# Editing a nanobody against a DUF4238 protein

The surface our nanobody covered was built from a short helix, stretches of strand and the loops beside them. It offered positive charge along the helix, negative charge around one loop, and a patch of phenylalanines. It belonged to our target, a DUF4238 domain-containing protein from Eubacteriales.

The target: MNILGCPLKISATKQIYFPRLYIQHFGISPDKSVTVIRENHKDYFVYRIDVGHDLHENETRVVIRNGFTTIPTKFIRSNGLEPGKDNLFLLGIENGLKVSVKKDML

The starting nanobody: QVQLVESGGGLVQAGDSLRLSCAASGRTFSDYDMGWFRQALGKEREFVAVIESIDGRTYYTDSVKGRFTISRDNAKNTVYLQMNSLKPEDTAVYYCARLRNIWDDPTRDPREYAYWGQGTQVTVSS

Predicted complex (target, then binder):
């Protein structure tokens, strides 16, 4: 059984929108700006609640503003994605939200 | 975890060339932007060059453009700085550095680099 991620279109301005249900599940308010930790991987991200510790390697503090966040240009280039056309795929995981270029997230 | 070791420094005369090497340990070398910085006696560490992990794009400080070339060999986990037409003002300790985050844009800010080599001295006499 394959677990398929929810498609998230990459906007022309390199943003994705987190559906309200996913954000609320992880205690993030969809109606305001919040800072979260983004774990950076070659073909996916994991977004987690910022608990105030020092950043580990390959972590970045990023803002989710009204459910939107910007995807790094280098990630888009590296994965051959086209803003305004291609999707990323969202899956809720135990400690956050996984956003991947791969539809099958196993 | 990550170790960077520079080599190839030395004493040369103005107009000479040198090639610096930076050997990196670790499996993720190819994923990261790599940079060279230098520090002259009594001065702050300054940006020299950076090479992107993706596409191999390169960026240089103005004073070295056309004379220095940064390159990388991912198979050997090594980054190079070819320094041609050396001038006395190029005299410094040269440091190899690795960017902290794989998706950040290349940066001239040394505070955004997580790992540093011990440095190799380059001295250019007039």
């Amino acid at each position: 059984m394959n677990i398929l991620g929810c498609p998230l279109k990459i906007s022309a301005t390199k943003q994705i929108y987190f559906p309200r249900l996913y954000i609320q599940h992880f205690g993030i308010s969809p109606d305001k700006s919040v800072t979260v930790i983004r774990e950076n991987h070659k073909d996916y991200f994991v977004y987690r609640i910022d608990v105030g510790h020092d950043l580990h390697e390959n972590e970045t503090r990023v803002v989710i503003r009204n459910g939107f966040t910007t995807i790094p240009t280098k990630f888009i280039r590296s994965n051959g994605l086209e803003p305004g056309k291609d999707n990323l795929f969202l899956l809720g995981i135990e400690n956050g939200l996984k956003v991947s270029v791969k539809k099958d997230m196993l | 975890q990550v170790q960077l070791v520079e080599s190839g420094g030395g004493l040369v005369q103005a107009g000479d060339s040198l090639r610096l090497s930076c050997a990196a340990s670790g499996r993720t070398f190819s994923d990261y932007d790599m940079g060279w910085f230098r520090q002259a006696l009594g001065k702050e560490r300054e940006f020299v060059a950076v090479i992107e992990s993706i596409d191999g794009r390169t960026y240089y400080t103005d004073s070295v453009k056309g004379r220095f070339t940064i390159s990388r060999d991912n198979a050997k986990n090594t980054v190079y700085l070819q320094m041609n037409s050396l001038k006395p003002e190029d005299t410094a300790v040269y440091y190899c550095a690795r960017l902290r985050n794989i998706w950040d844009d290349p940066t001239r800010d040394p505070r955004e680099y997580a790992y540093w080599g011990q440095g190799t001295q380059v001295t250019v006499s007039s």

All structures and binding effects here were model predictions, and experiments might tell a different story. Numbering runs sequentially along each chain, with no antibody scheme. Every edit fell in the binder's recognition loops, CDR1, CDR2 and CDR3.

## Trial 1: Arg100Ala

We began in CDR3, where Arg100 hydrogen-bonded to the backbone of target Glu59. The alanine variant's predicted affinity came out behind that of the start, which stayed in place. No reliable pose emerged, but alanine could not have supplied that side-chain bond.

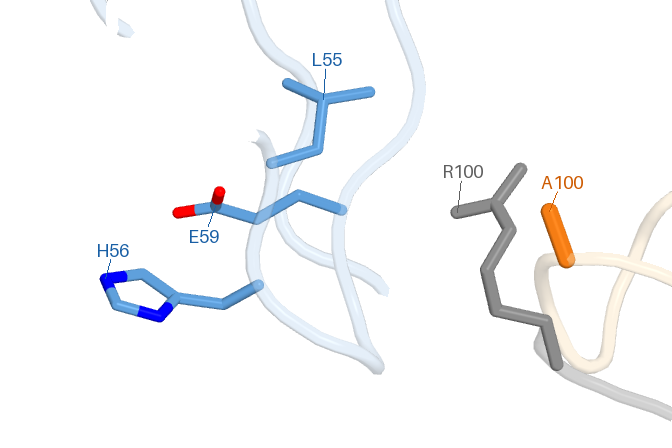
Arg100Ala, with the old side chain gray, the new one orange, and target Leu55, His56 and Glu59 blue. Only one of the repeated predictions is pictured each time, with dashes for its possible hydrogen bonds; some don't hold up in repeat predictions, and the text doesn't count them.

## Trial 2: Pro106Glu

Pro106, in CDR3, only grazed target Lys74. By the model's reckoning, glutamate made a stronger binder than the start, and it was kept. Glu106 found no lasting partner, but binder Glu52 gained a salt bridge to target Lys74 and binder Arg57 settled against target Arg77, while binder Trp103 eased off target His41. The benefit may have been indirect.

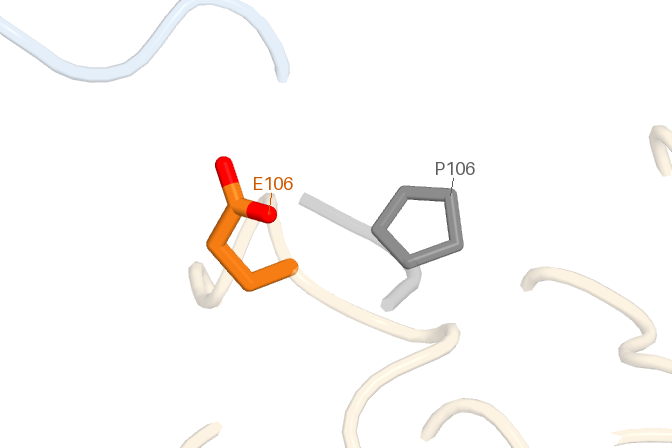
Pro106Glu, with the old binder laid onto the new pose.

## Trial 3: Ile54Val/Asp104Glu/Glu112Ala

Ile54, in CDR2, lay against target Lys74, Arg77 and Ser78. In CDR3, Asp104 bonded through its backbone to that lysine, and Glu112 had no regular partner. With these edits, the best design so far was predicted to be outperformed, so all were carried forward.

Val54 no longer reached target Lys74, Glu104 kept the backbone bond, and binder Glu52 lost its new salt bridge. The contacts did not explain the gain.

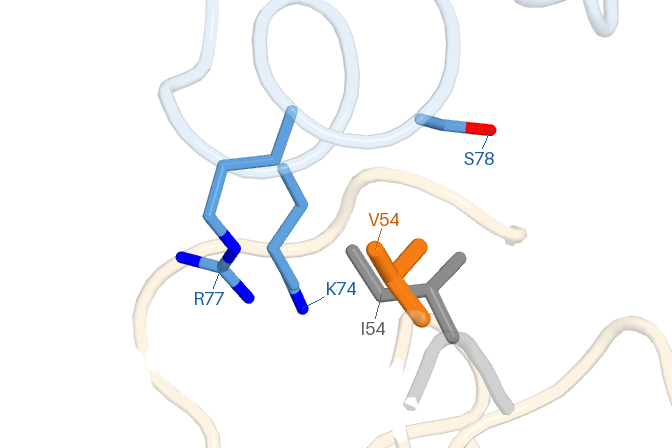
Ile54Val beside target Lys74, Arg77 and Ser78.

## Trial 4: Asp33Arg/Arg100Leu/Asn101Leu

Asp33, in CDR1, formed a salt bridge with target Lys74. In CDR3, Arg100 brushed target Glu57 and Asn101 hydrogen-bonded to target Thr60. Versus the best design so far, this variant was predicted to bind far worse. It could not be placed reliably. Arginine facing lysine may have caused repulsion, and the leucines removed polar groups.

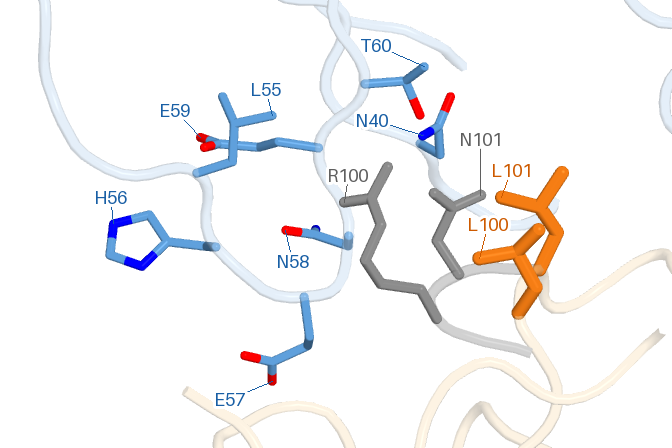
Asn101Leu and Arg100Leu near target Asn40, Glu57, Asn58 and Thr60.

## Trial 5: Gly56Asp/Asp105Glu/Ala114Leu

Gly56 in CDR2 and Ala114 in CDR3 had no stable contacts, while Asp105 skimmed target Pro72 and Lys74. With these edits, affinity was expected to increase, and all were kept.

Glu105 rested on target Pro72 and bonded to the backbone of target Thr73, Leu114 met target Glu57, and Asp56 stayed free. Longer side chains plausibly closed gaps, though no edit was tested alone.

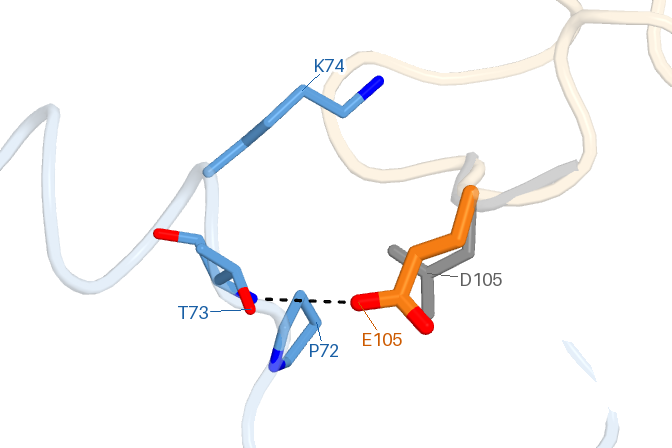
Asp105Glu beside target Pro72, Thr73 and Lys74.

## Trial 6: Leu99Phe/Ile102Asp/Tyr115Arg

Within CDR3, Leu99 grazed target Lys74, Ile102 leaned on target His41 and Lys42, and Tyr115 hydrogen-bonded to target Glu57. The edits were predicted to leave the nanobody far less able to bind. Without a trustworthy pose, we could only suspect causes, such as burying a charge where isoleucine had been.

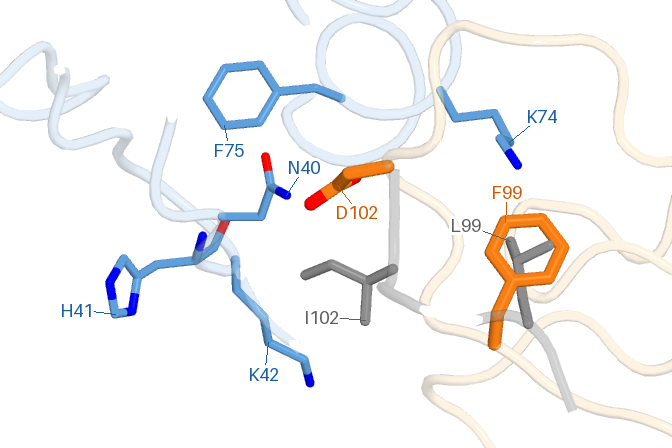
Ile102Asp and Leu99Phe, laid onto the earlier pose, near target His41, Lys42 and Lys74.

## Trial 7: Glu52Asp/Val54Ile/Leu114Ala

In CDR2, Glu52 paired with target Arg77, and Val54 touched target Arg77 and Ser78. Leu114 lay against target Glu57. The variant's computed affinity came out behind the best design so far.

Asp52 kept the salt bridge and Ile54 reached target Lys74 again, but Ala114 lost its contact. That loss may have contributed.

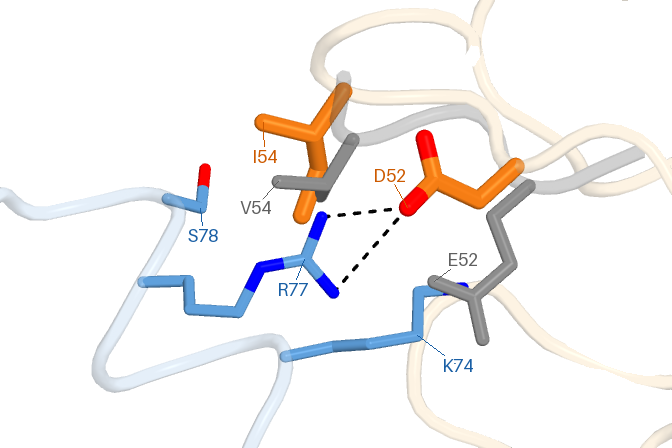
Val54Ile and Glu52Asp beside target Lys74, Arg77 and Ser78.

## Trial 8: Arg100Asn/Glu104Asp/Leu114Tyr

Arg100 lightly touched the target loop around Glu57, where Leu114 also rested, and Glu104 made its backbone bond to target Lys74. The model rated this variant a weaker binder than the best design so far.

Asp104 preserved the bond, Asn100 grazed only target Glu57, and Tyr114 made no lasting contact. A looser hold on that acidic loop was a possible cause.

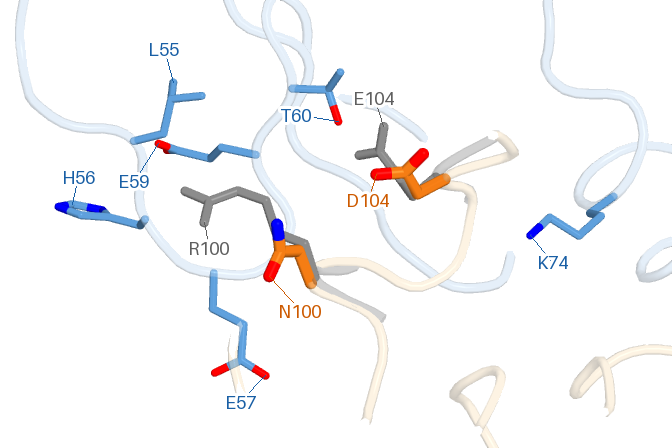
Arg100Asn and Glu104Asp with target Leu55, Glu57, Glu59 and Lys74.

## Trial 9: Leu99Pro

Leu99, early in CDR3, had only a glancing contact with target Lys74. With proline there, the best design so far was outperformed in the prediction, and the edit stayed.

Pro99 had no steady partner, yet binder Arg100 gained a backbone-to-backbone bond with target Asn58, and binder Glu52 regained its salt bridge to target Lys74. Proline restricts the backbone, so it may have favored a suitable loop shape.

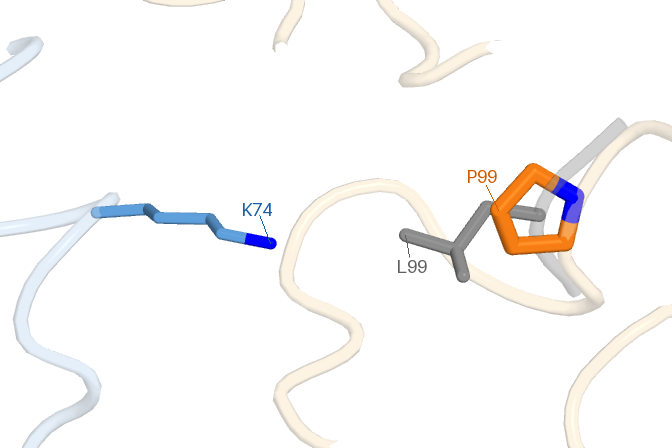
Leu99Pro near target Lys74.

## Trial 10: Tyr32His/Arg57Lys/Glu104Ser

Tyr32, in CDR1, hydrogen-bonded to target Glu57 and Asn58. Binder Arg57, in CDR2, lay against target Arg77 despite their like charges, and Glu104 bonded to target Lys74. Versus the best design so far, the variant bound worse in the model.

Ser104 kept the backbone bond, but His32 and Lys57 disengaged, and binder Arg100 and Ile102 lost their bonds to target Asn58. Histidine probably could not stand in for tyrosine's distant hydroxyl.

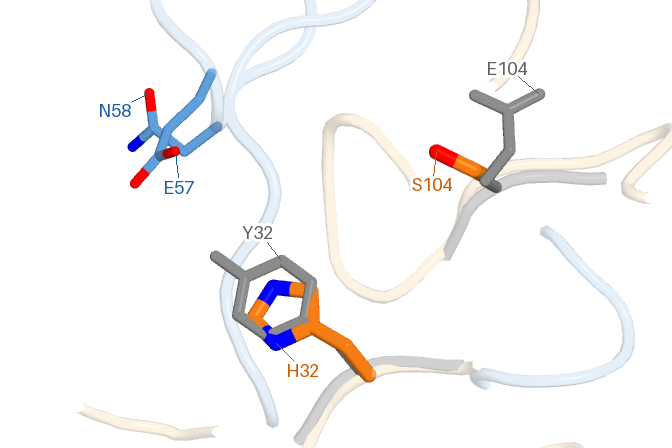
Tyr32His and Glu104Ser, with target Glu57 and Asn58.

## Trial 11: Tyr32Ser/Trp103Leu/Thr107Met

Trp103, in CDR3, nestled among target Asn40, Lys42, Phe45, Pro72, Lys74, Phe75 and Ser78, and bonded to the backbone of target His41. Tyr32 held target Glu57 and Asn58, and Thr107 brushed target Lys74. After these edits, affinity was expected to decrease sharply.

Leu103 still met the phenylalanines but lost the hydrogen bond and its reach to target Lys42 and Ser78. Ser32 disengaged, while Met107 remained peripheral. An underfilled pocket and the missing tyrosine may both have mattered.

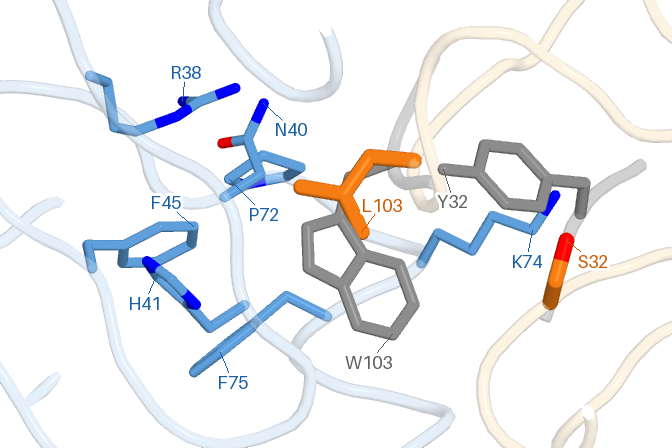
Trp103Leu and Tyr32Ser, with target His41, Phe45, Pro72 and Phe75.

## Trial 12: Val54Gln/Arg57Glu/Ile102Leu

Binder Val54 and Arg57 both leaned on target Arg77, and Ile102 covered target Asn40, His41 and Lys42. The edits were predicted to leave the nanobody less able to bind.

Gln54 traded target Arg77 for a hydrogen bond to target Ser78, and Leu102 shifted from target Asn40 to Asn58. The new glutamate formed no salt bridge, despite its complementary charge. Lost packing around target Arg77 was a plausible cost.

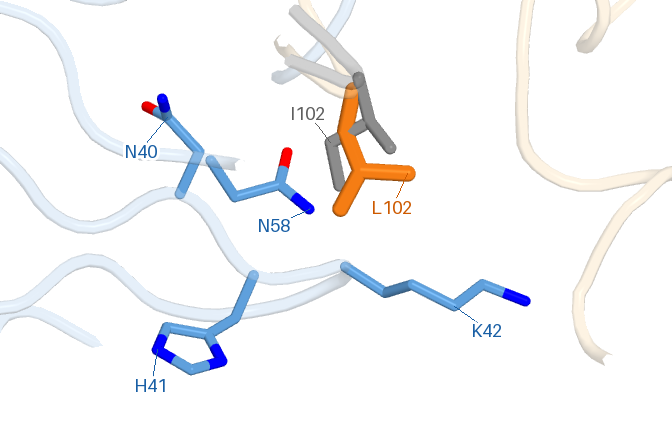
Ile102Leu among target Asn40, His41, Lys42 and Asn58.

## Trial 13: Ile102Thr

Here Ile102, lying across target Asn40, His41 and Lys42, was changed alone. Predicted affinity came out far behind the best design so far. Thr102 retained the backbone bond to target Asn58 but lost the packing, suggesting that this site called for more nonpolar bulk than threonine offered.

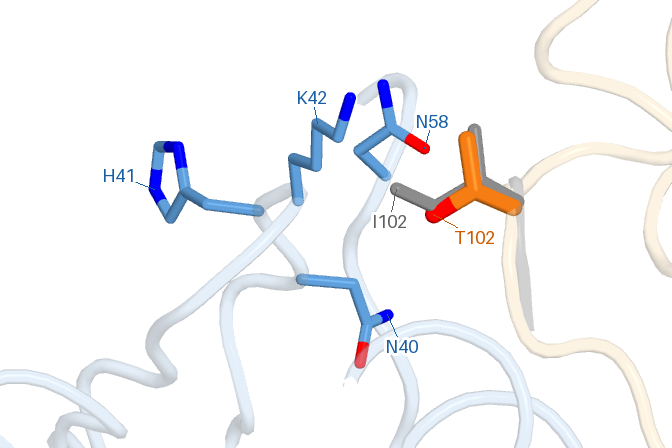
Ile102Thr among target Asn40, His41, Lys42 and Asn58.

## Trial 14: Asp31Asn

Asp31, in CDR1, rested on target Lys42 and formed a salt bridge with it. By the model's reckoning, the asparagine variant bound about as well as the best design so far, which was retained. Asn31 kept the packing without the bridge, so that charge apparently added little.

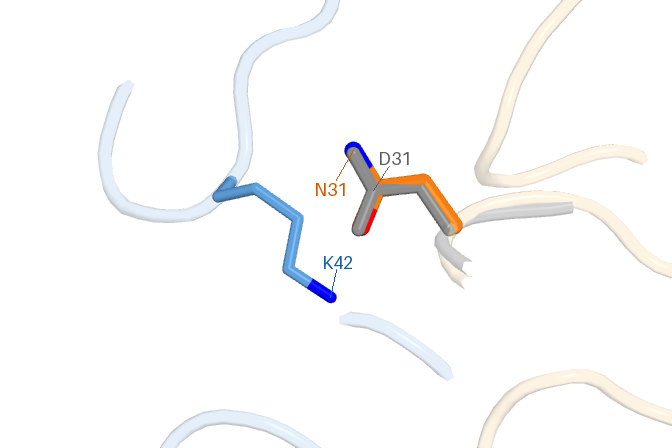
Asp31Asn beside target Lys42.

## Trial 15: Asp33Asn

The same substitution came to Asp33, the salt-bridge partner of target Lys74. The best design so far remained much the better binder in the prediction. Asn33 merely brushed the lysine, which found other partners, while binder Asp31 lost target Lys42 and binder Tyr32 lost its bond to target Glu57. This charge seemed to anchor CDR1.

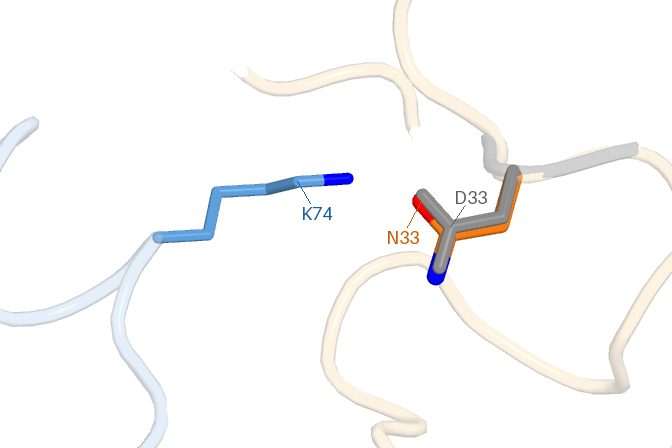
Asp33Asn beside target Lys74, with the old binder laid onto the new pose.

## Trial 16: Glu52Ser/Leu114Pro/Tyr115Asp

Glu52 bridged target Lys74 and Arg77. Leu114 by now only grazed target Glu57, to which Tyr115 hydrogen-bonded. Versus the best design so far, modelled binding was far worse.

Ser52 managed only a hydrogen bond to target Arg77, and neither Pro114 nor Asp115 held a contact. Lost salt bridges probably hurt, as might an acid placed near target Glu57.

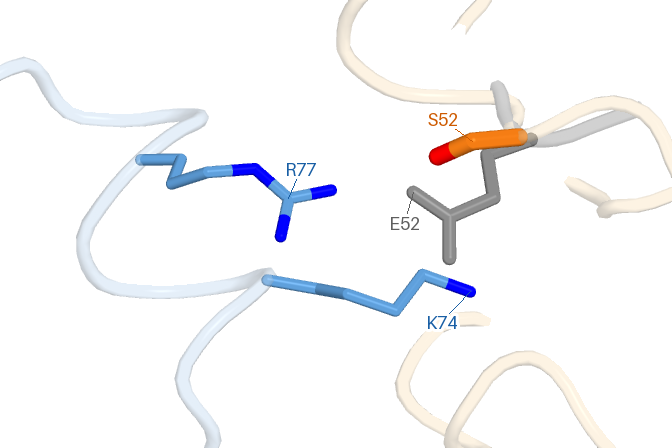
Glu52Ser beside target Lys74 and Arg77.

## Trial 17: Asp33Val

Asp33, paired with target Lys74, was swapped for nonpolar valine. Affinity was expected to fall steeply. Val33 hardly reached the lysine, and binder Glu52 lost its bridge to target Arg77. As with asparagine, the missing negative charge was the likely cause.

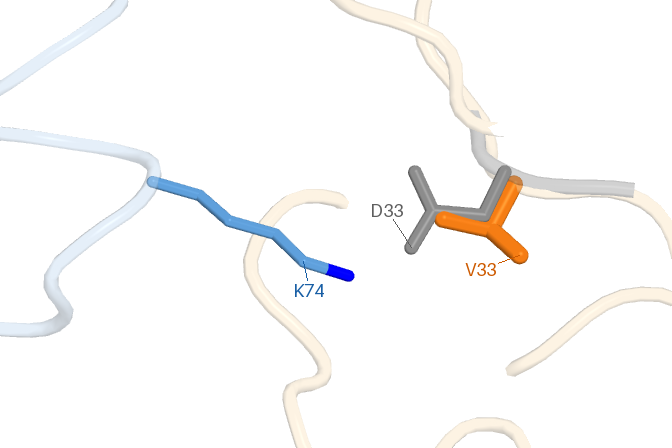
Asp33Val beside target Lys74.

## Trial 18: Tyr32Arg/Glu52Phe/Glu105Asp

Tyr32 bonded to target Glu57 and Asn58, Glu52 paired with target Lys74 and Arg77, and Glu105 rested on target Pro72. These edits were predicted to leave the nanobody far less able to bind. No dependable pose emerged, though phenylalanine would presumably have left the basic helix short of an acidic partner.

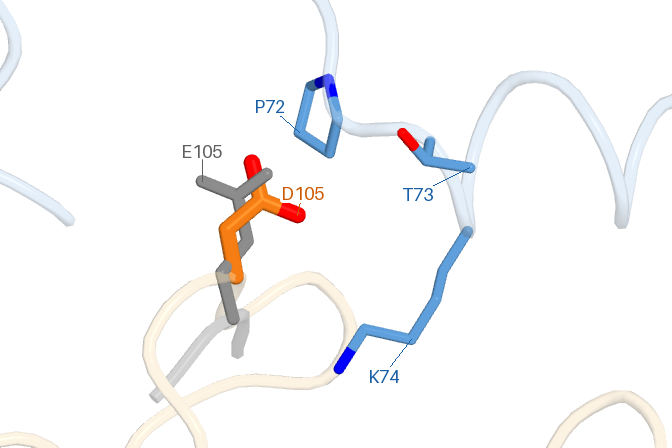
Glu105Asp near target Pro72, Thr73 and Lys74.

## Ile54Val/Gly56Asp/Leu99Pro/Asp104Glu/Asp105Glu/Pro106Glu/Glu112Ala/Ala114Leu

The design from trial 9, carrying these edits, was the best overall. It was predicted to bind far better than the start, with moderate confidence in its modelled interface.

Its sequence: QVQLVESGGGLVQAGDSLRLSCAASGRTFSDYDMGWFRQALGKEREFVAVIESVDDRTYYTDSVKGRFTISRDNAKNTVYLQMNSLKPEDTAVYYCARPRNIWEEETRDPRAYLYWGQGTQVTVSS

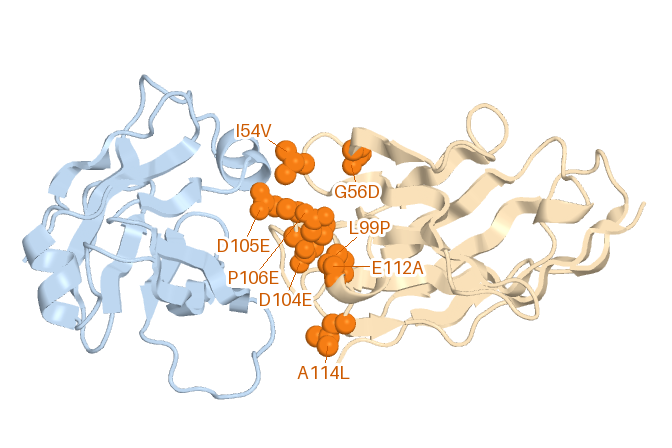
The final complex, with the target pale blue, the binder pale orange, and side chains that differ from the start as orange spheres.

So what did this target want? The predictions favored binder acids, Asp33 and Glu52, facing target Lys74 and Arg77, and nonpolar bulk at binder Ile102 beside the large aromatic Trp103. Toward the target's Glu57 loop, they favored the hydrogen-bonding binder residues Tyr32, Arg100 and Tyr115. Binder Pro99 and Glu106 each helped without steady target contact. The evidence for positions 32, 52, 103 and 115 was less direct, since they changed only alongside others.

The predictions argued against neutralizing binder Asp33, shortening Arg100 or Trp103, or making position 102 small and polar. They also favored judging each salt bridge separately, since the binder's charge at position 31 was dispensable while the one at position 33 was not.